An arginine on a loop of the target, a cation transporter from Pseudomonas, gives this site its character. Its long side chain offers both a surface to pack against and a charged tip for hydrogen bonds. The site also includes a pair of loop valines, a lysine, and a patch of aliphatic side chains on strands.

Target sequence: MRLHELPLAVQAGQVKSLELISLEGGTYILTAVTAGNPLSVKDDNGVVLRLRSVEHARDLLQGVPELPFQLVHAEAHDQMCGMPPAASEPLRVPIAMRSAW

Starting nanobody sequence: QVQLVESGGGSVQPGESLRLSCQASGRNIIIIEAAWYRQAPGKQRELVARILILGSAYYGDSAWGRFTISRDNTRNTVYLQMTSLNVEDTAVYYCNGEILNLDSDEPPQEYWGRGTQVTVSS

Structure prediction before any mutation:
Amino acid sequence: MRLHELPLAVQAGQVKSLELISLEGGTYILTAVTAGNPLSVKDDNGVVLRLRSVEHARDLLQGVPELPFQLVHAEAHDQMCGMPPAASEPLRVPIAMRSAW
Amino acid sequence: QVQLVESGGGSVQPGESLRLSCQASGRNIIIIEAAWYRQAPGKQRELVARILILGSAYYGDSAWGRFTISRDNTRNTVYLQMTSLNVEDTAVYYCNGEILNLDSDEPPQEYWGRGTQVTVSS
Repeated sequence: MRLHELPLAVQAGQVKSLELISLEGGTYILTAVTAGNPLSVKDDNGVVLRLRSVEHARDLLQGVPELPFQLVHAEAHDQMCGMPPAASEPLRVPIAMRSAW
Repeated sequence: QVQLVESGGGSVQPGESLRLSCQASGRNIIIIEAAWYRQAPGKQRELVARILILGSAYYGDSAWGRFTISRDNTRNTVYLQMTSLNVEDTAVYYCNGEILNLDSDEPPQEYWGRGTQVTVSS
């Protein structure tokens, strides 16, 4: 799903929540959770957006109606990028979609 | 340079299983998304399966219920477990990946493997 499509998709109720996934090196990516399959949020060229911070994500999402927003750690240790055996799921932490300003 | 290398293809009989592997070579990389595509002679390339970074997977119509995509991020490897194979599964299977280079500020880039042949015949 392209970033520019996200406001209308949220307004139409197609997107249930957003996940900001933290990767190694302070890099983040954004996933839209739908009733169906989750979708990566992409730039206008169809490439997954690379974000540098939670605030960078909030800035890009200013035009998107508010909805549940979660931080997910997928780093190599406790927040692995891969799926370990079934007993281990990444933690999802609710966060504000708008900065305190 | 990042390369995707498929393996595990071969010839099998109907009803048998194969496991394809796709290894991403490169230093300090993350596979953001990966997919298997296939192309039979005279047909268009079609999506077989896709997997996201947290392990959510979805499948094309031809793979539904028979194939499983998985990933091992410690080995930078993506798998396709194929079961109940039939003649219509004969194709070249291609690995596709969107890969982030942690040593660079560039966005993730798309890569394709050269493909591995799967042949199902009695």

All structures and binding outcomes here are computed predictions, and none has been measured. Residues are numbered sequentially along each chain, not by an antibody scheme.

In the starting design, which is the first lead, the binder's CDR3 loop meets that arginine, Arg50, along with target Val47 and Val48. CDR2 covers target Ile21, Leu23 and Pro38, while CDR1 reaches target Ile29, Ser40 and Lys42.

## Design 1: L102R

L102R, in CDR3, leaves predicted binding about the same. The leucine rests against target Glu24, and the arginine keeps that contact while adding a salt bridge. The new pairing may only repay the cost of drawing the charges out of water. The mutation is not kept.

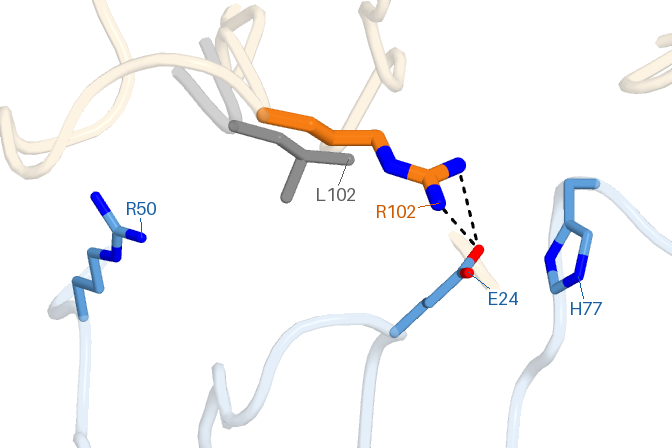
L102R is shown with the old side chain gray, the new one orange, and target Glu24, Arg50 and His77 blue. Dashes in these pictures mark polar contacts in a single prediction; some don't hold up in repeat predictions, and the text doesn't count them.

## Design 2: I53F+L54W

With I53F+L54W in CDR2, the nanobody is predicted to bind far worse. In the current lead, these residues cover target Ile21, Leu23, Ile29, Val72 and Ala74. The variant cannot be placed reliably, so crowding by the larger rings is only an inference.

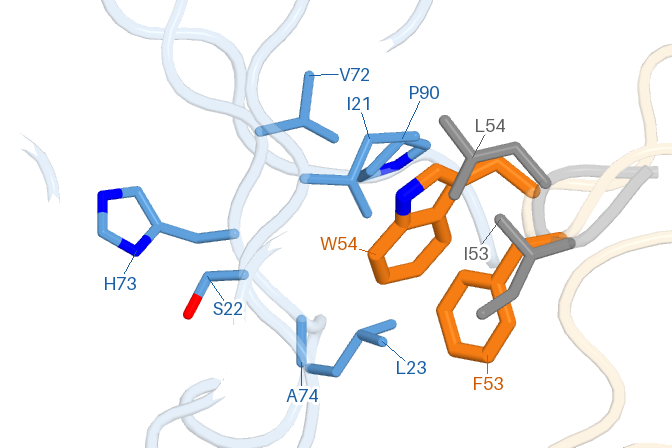
I53F+L54W is shown with target Ile21, Leu23, Val72 and Ala74.

## Design 3: E106D

Shortening a CDR3 side chain with E106D makes no appreciable difference to predicted binding. Either residue hydrogen-bonds to target Arg50 through its own backbone, which probably explains why length matters little. Binder Leu54 also gains contact with target Pro90, but the current lead stands.

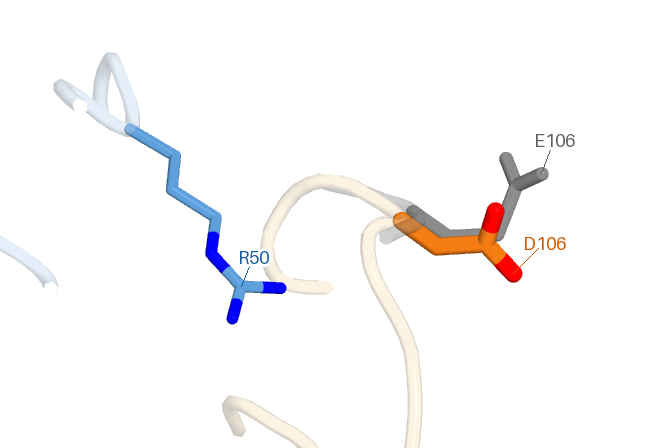
E106D appears beside target Arg50.

## Design 4: L52N+E98Q

L52N+E98Q is predicted to bind about as well as the current lead and is not adopted. In CDR2, Asn52 gives up most of the leucine's contact with target Pro38. In CDR3, Gln98 keeps the packing and the hydrogen bond with target Val48 and also bonds to the backbone of target Gly46. The effects may cancel, or both may be small.

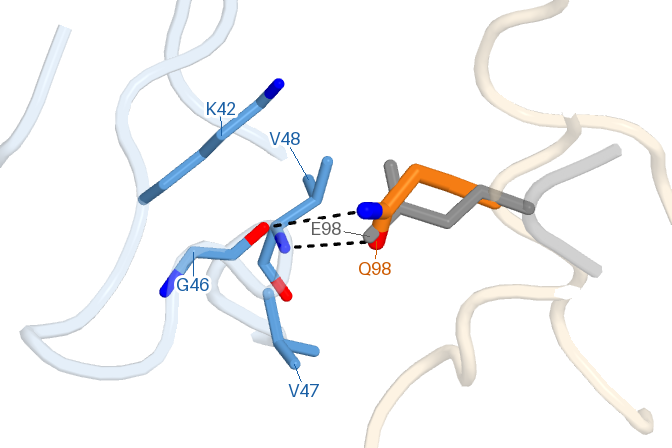
E98Q is shown with target Lys42, Gly46, Val47 and Val48.

## Design 5: P108D

The CDR3 mutant P108D is predicted to bind worse. Proline lies against target Val47, whereas aspartate meets Val48. Binder Asn101 gains a backbone hydrogen bond to target Arg50, and binder Ile53 loses target Leu23. A carboxylate is plausibly a poor neighbour for valines, which cannot replace the water it sheds.

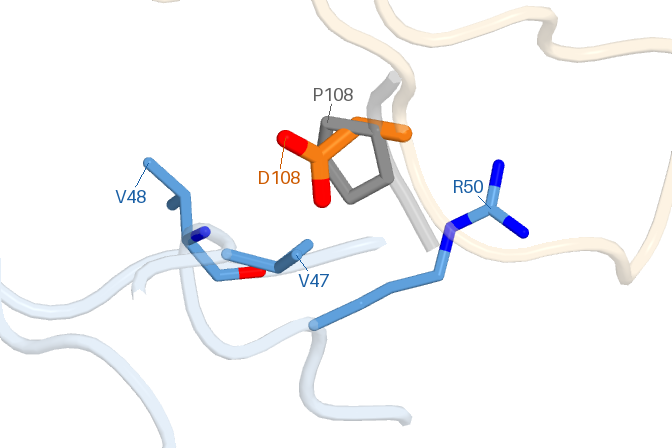
P108D appears with target Val47, Val48 and Arg50.

## Design 6: I53F+S56G

Predicted binding holds steady with I53F+S56G in CDR2, and the current lead remains. Phe53 keeps target Ile21 and Leu23 and trades Ile29 for Ala74, while Gly56 only grazes target Pro38, where serine was packed. Since a ring is tolerated at 53 here, Trp54 becomes the likelier source of trouble in design 2.

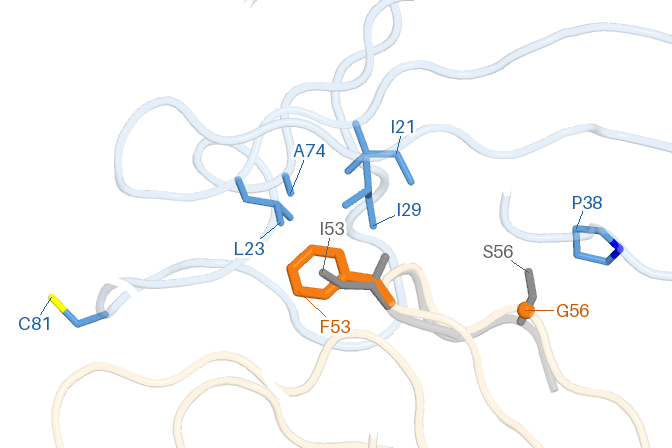
I53F+S56G is shown with target Ile21, Leu23, Ile29, Pro38 and Ala74.

## Design 7: S104W

S104W, in CDR3, is predicted to be neutral and is set aside. Serine's backbone hydrogen-bonds to target Arg50, but tryptophan hardly reaches that residue. The bond appears dispensable, and the large ring finds no new surface to cover.

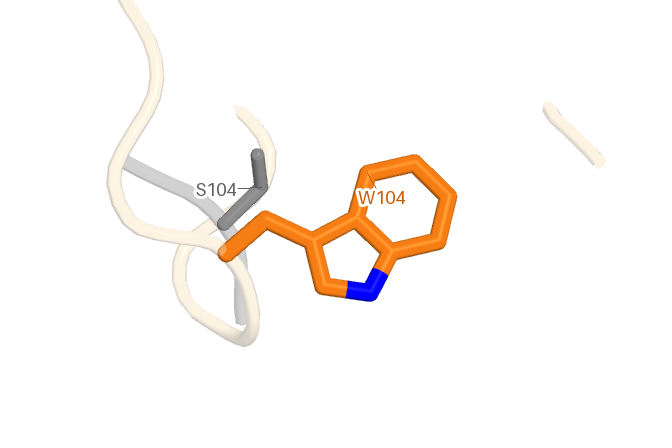
S104W is shown with no target residue near enough to draw.

## Design 8: L54V

Trimmed by L54V in CDR2, the nanobody is predicted to bind worse. Leucine spans target Ile21, Val72 and Ala74, while valine reaches only Ile21. Elsewhere, target Val48 loses its packing with binder Ile32 and its hydrogen bond with binder Glu98. Valine seems too short to fill the patch.

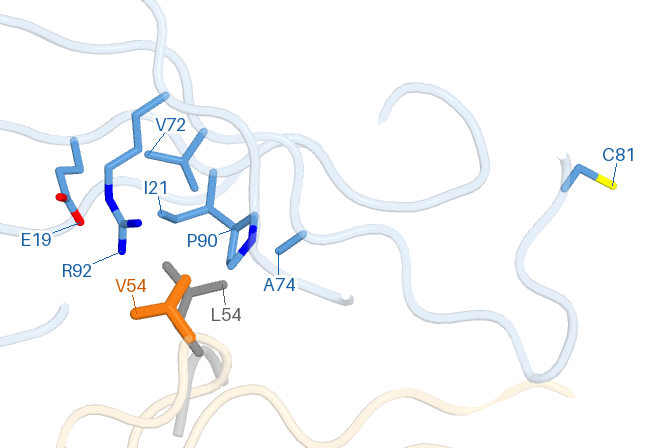
L54V appears with target Ile21, Val72, Ala74 and Pro90.

## Design 9: L52I+S104D

L52I+S104D, spanning CDR2 and CDR3, is predicted to bind worse. Ile52 still rests on target Pro38, and Asp104 adds a salt bridge to its backbone bond with target Arg50. Binder Asn101 also gains a bond to that arginine, and binder Pro108 reaches target Val48. These contacts do not explain the decline, and neither mutation can be singled out.

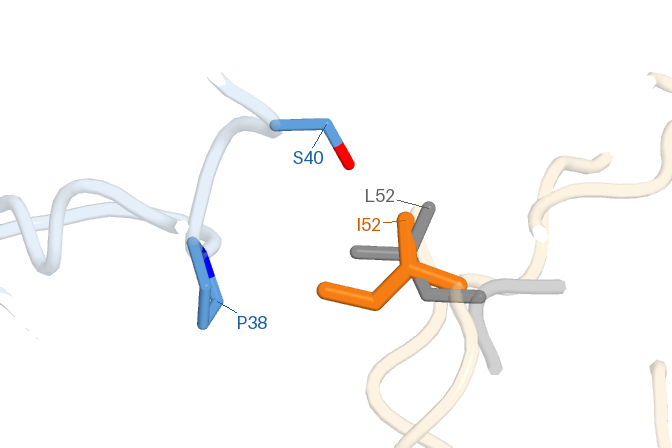
L52I is shown beside target Pro38 and Ser40.

## Design 10: Y58W+P107L

The pair Y58W+P107L yields a design predicted to bind worse. In the current lead, Tyr58 of CDR2 lies against target Asn37, and Pro107 of CDR3 just brushes target Val47. The variant has no dependable modelled position, leaving open whether the larger ring or the loss of proline's stiffness is responsible.

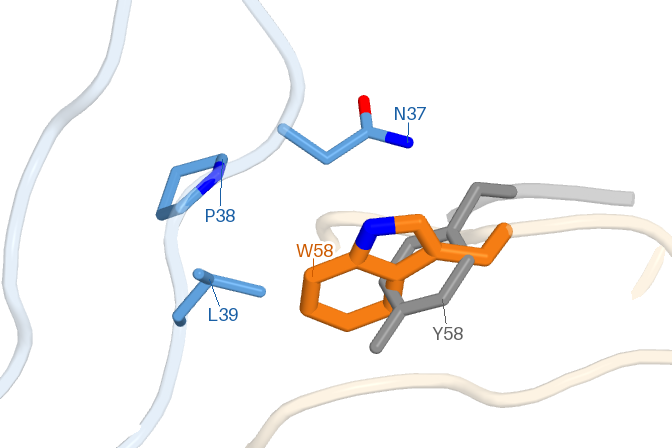
Y58W appears with target Asn37, Pro38 and Leu39.

## Design 11: L100I

The CDR3 mutant L100I is predicted to bind better and becomes the current lead. Leucine touches target Thr27 and Arg50, and isoleucine keeps only Arg50. However, binder Asn101 gains a backbone hydrogen bond to that arginine, and binder Pro108 adds target Val48. Branching nearer the backbone may settle the loop favorably, although the same added contacts appear in design 9 and cannot alone explain the gain.

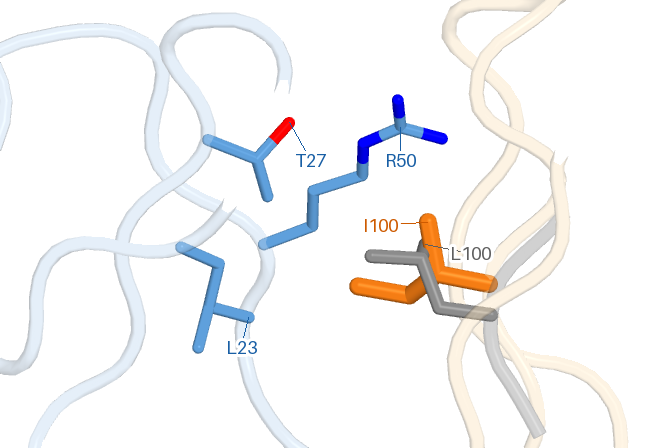
L100I is shown with target Leu23, Thr27 and Arg50.

## Design 12: D105S+P108F

Carrying D105S+P108F in CDR3, the nanobody is predicted to bind worse than the current lead. Position 105 stays at the fringe of target Arg50. Phe108 spreads over target Thr27, Ile29, Val48 and Arg50, where proline covered Val47 and Val48. Binder Leu54 gains target Pro90, and binder Glu98 forms a salt bridge with target Lys42, but binder Ile30 leaves target Leu23 and the Asn101 bond disappears. The ring may win its contacts by displacing others.

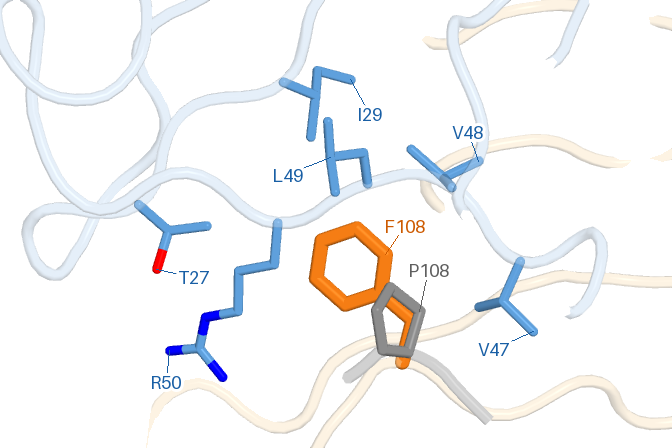
P108F appears with target Thr27, Ile29, Val47, Val48 and Arg50.

## Design 13: L54Y

L54Y gives a design predicted to bind far worse. In the current lead, this CDR2 leucine sits against target Ile21 and Ala74. With tyrosine, no trustworthy arrangement of the complex emerges. A long, rigid ring with a polar tip probably fits this aliphatic patch poorly.

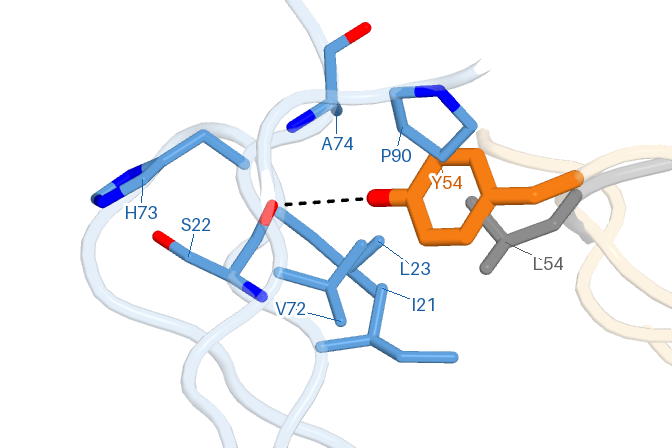
L54Y is shown with target Ile21, Leu23, Val72 and Ala74.

## Design 14: E98M+P108V

E98M+P108V, in CDR3, is predicted to bind better, and both mutations join L100I in the current lead. Met98 exchanges glutamate's hydrogen bond to the target Val48 backbone for packing against Val47 and Val48. Val108 keeps target Val48 but releases Val47. Covering the valines with nonpolar side chains is a plausible benefit, though the credit cannot be divided between the mutations.

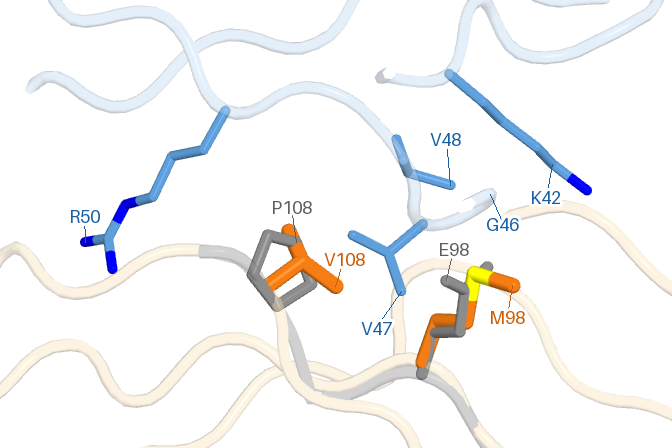
E98M+P108V appears with target Lys42, Val47, Val48 and Arg50.

## Design 15: I53L

I53L has essentially no effect on predicted binding and is not retained. In the current lead, this CDR2 isoleucine only skims target Ile21, Leu23 and Ile29. Leucine sits more closely against Leu23 and Ile29 without benefit, suggesting that the position accepts several nonpolar shapes.

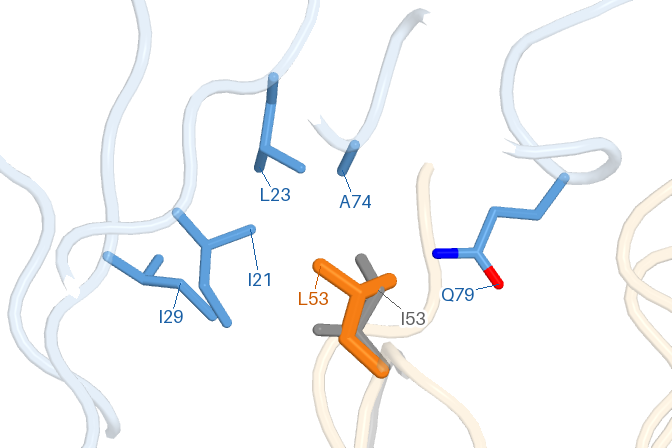
I53L is shown with target Ile21, Leu23 and Ile29.

## Design 16: I32W+S56T

With I32W+S56T, the nanobody is predicted to bind far worse. Ile32 of CDR1 normally nestles against target Ile29 and Val48, and Ser56 of CDR2 against target Pro38. The variant's placement is too uncertain to read contacts from. Tryptophan's bulk is the more obvious suspect, but threonine may contribute.

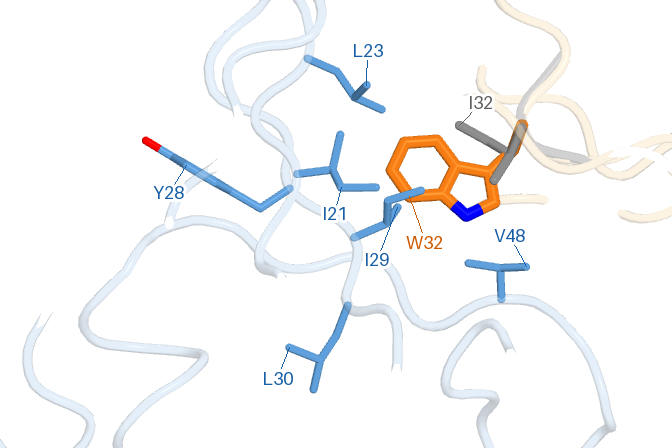
I32W, laid onto the earlier design's pose, appears with target Leu23, Ile29 and Val48.

## Design 17: L52I+L54W

The CDR2 double mutant L52I+L54W is predicted to bind far worse. Ile52 retains target Pro38, Trp54 extends from target Ile21 to Val72, Ala74 and Pro90, and binder Tyr58 gains a hydrogen bond to the Pro38 backbone. The richer contacts do not account for the loss. Although Trp54 is not isolated, the result matches the other designs with a ring there.

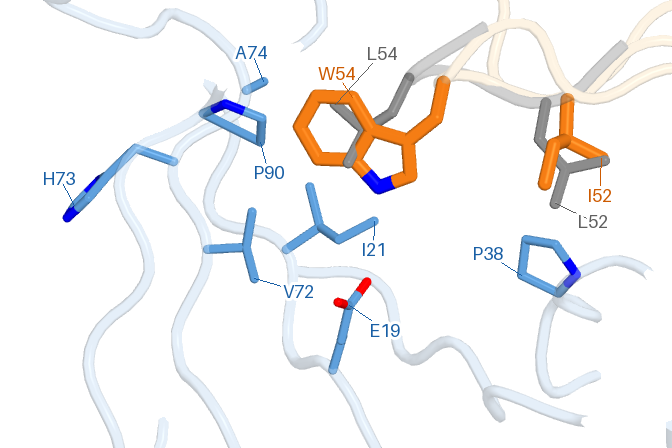
L52I+L54W is shown with target Ile21, Pro38, Val72, Ala74 and Pro90.

## Design 18: S104G+E110N

S104G+E110N, in CDR3, leaves predicted binding level, so the current lead stays. Gly104 preserves the backbone hydrogen bond to target Arg50, which needs no side chain. Glu110 is only marginally in touch with target Val47, and Asn110 makes no lasting contact, so there seems little to lose.

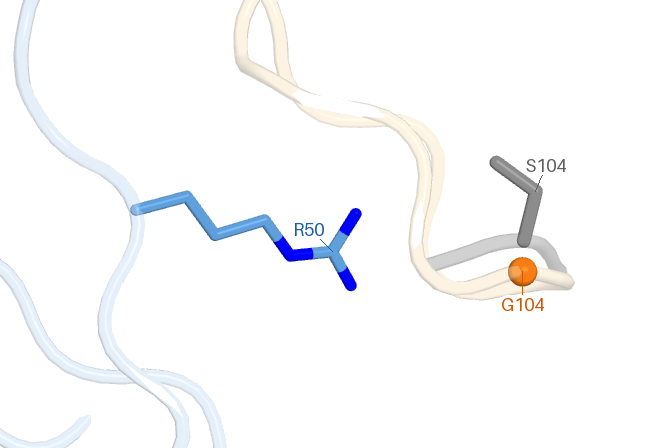
S104G appears beside target Arg50.

## Design 19: E33P

The CDR1 mutant E33P is predicted to bind far worse. Glutamate hydrogen-bonds to target Ser40, forms a salt bridge with Lys42 and leans on Val48. The variant has no reliable modelled fit. Proline cannot supply those polar interactions and may also distort the backbone.

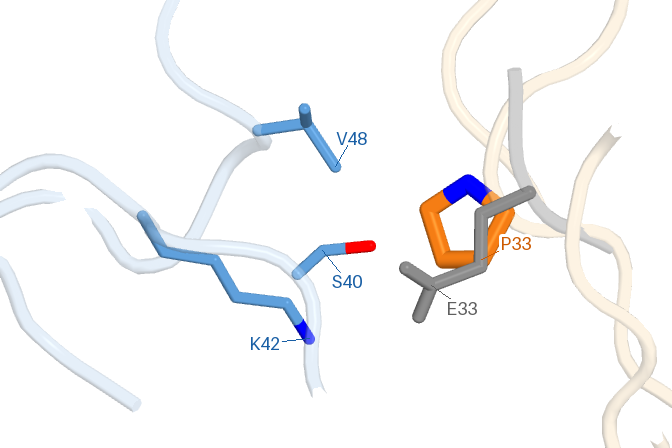
E33P, laid onto the earlier design's pose, is shown with target Ser40, Lys42 and Val48.

## The resulting binder

The best design overall is design 14, which carries E98M+L100I+P108V. It is predicted to bind far better than the starting nanobody, with moderate confidence in the modelled interface.

Final sequence: QVQLVESGGGSVQPGESLRLSCQASGRNIIIIEAAWYRQAPGKQRELVARILILGSAYYGDSAWGRFTISRDNTRNTVYLQMTSLNVEDTAVYYCNGMIINLDSDEPVQEYWGRGTQVTVSS

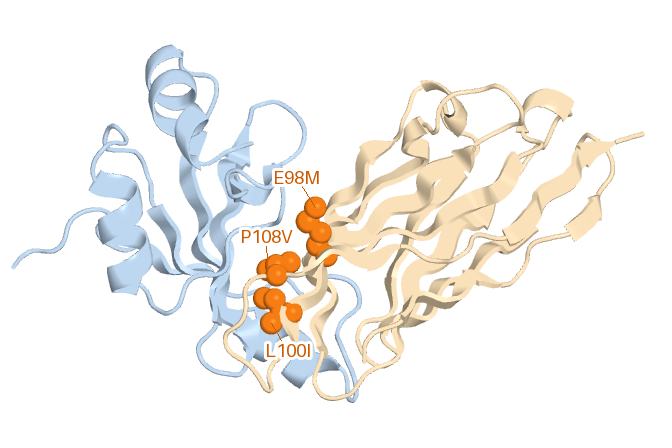
The whole final complex shows the target in pale blue, the binder in pale orange, and the side chains that differ from the start as orange spheres.

The predictions favor nonpolar side chains of moderate size. In CDR3, that means isoleucine at 100 against target Arg50, and methionine at 98 together with valine at 108 over the target's valine pair. Designs with aspartate or phenylalanine at 108 fare worse. Binder positions 102, 104 and 106 tolerate change, but designs adding salt bridges to target Glu24 or Arg50 bring no predicted gain.

In the other loops, the predictions favor keeping binder Glu33 as the polar partner of target Ser40 and Lys42, and probably binder Ile32 against target Ile29 and Val48. Binder position 53 accepts various nonpolar residues, whereas 54, on target Ile21, prefers leucine to both the shorter valine and the aromatic rings tried. They argue against proline at 33 and, less certainly, tryptophan at 32. On this target, a side chain that fits appears to matter more than one that makes extra contacts.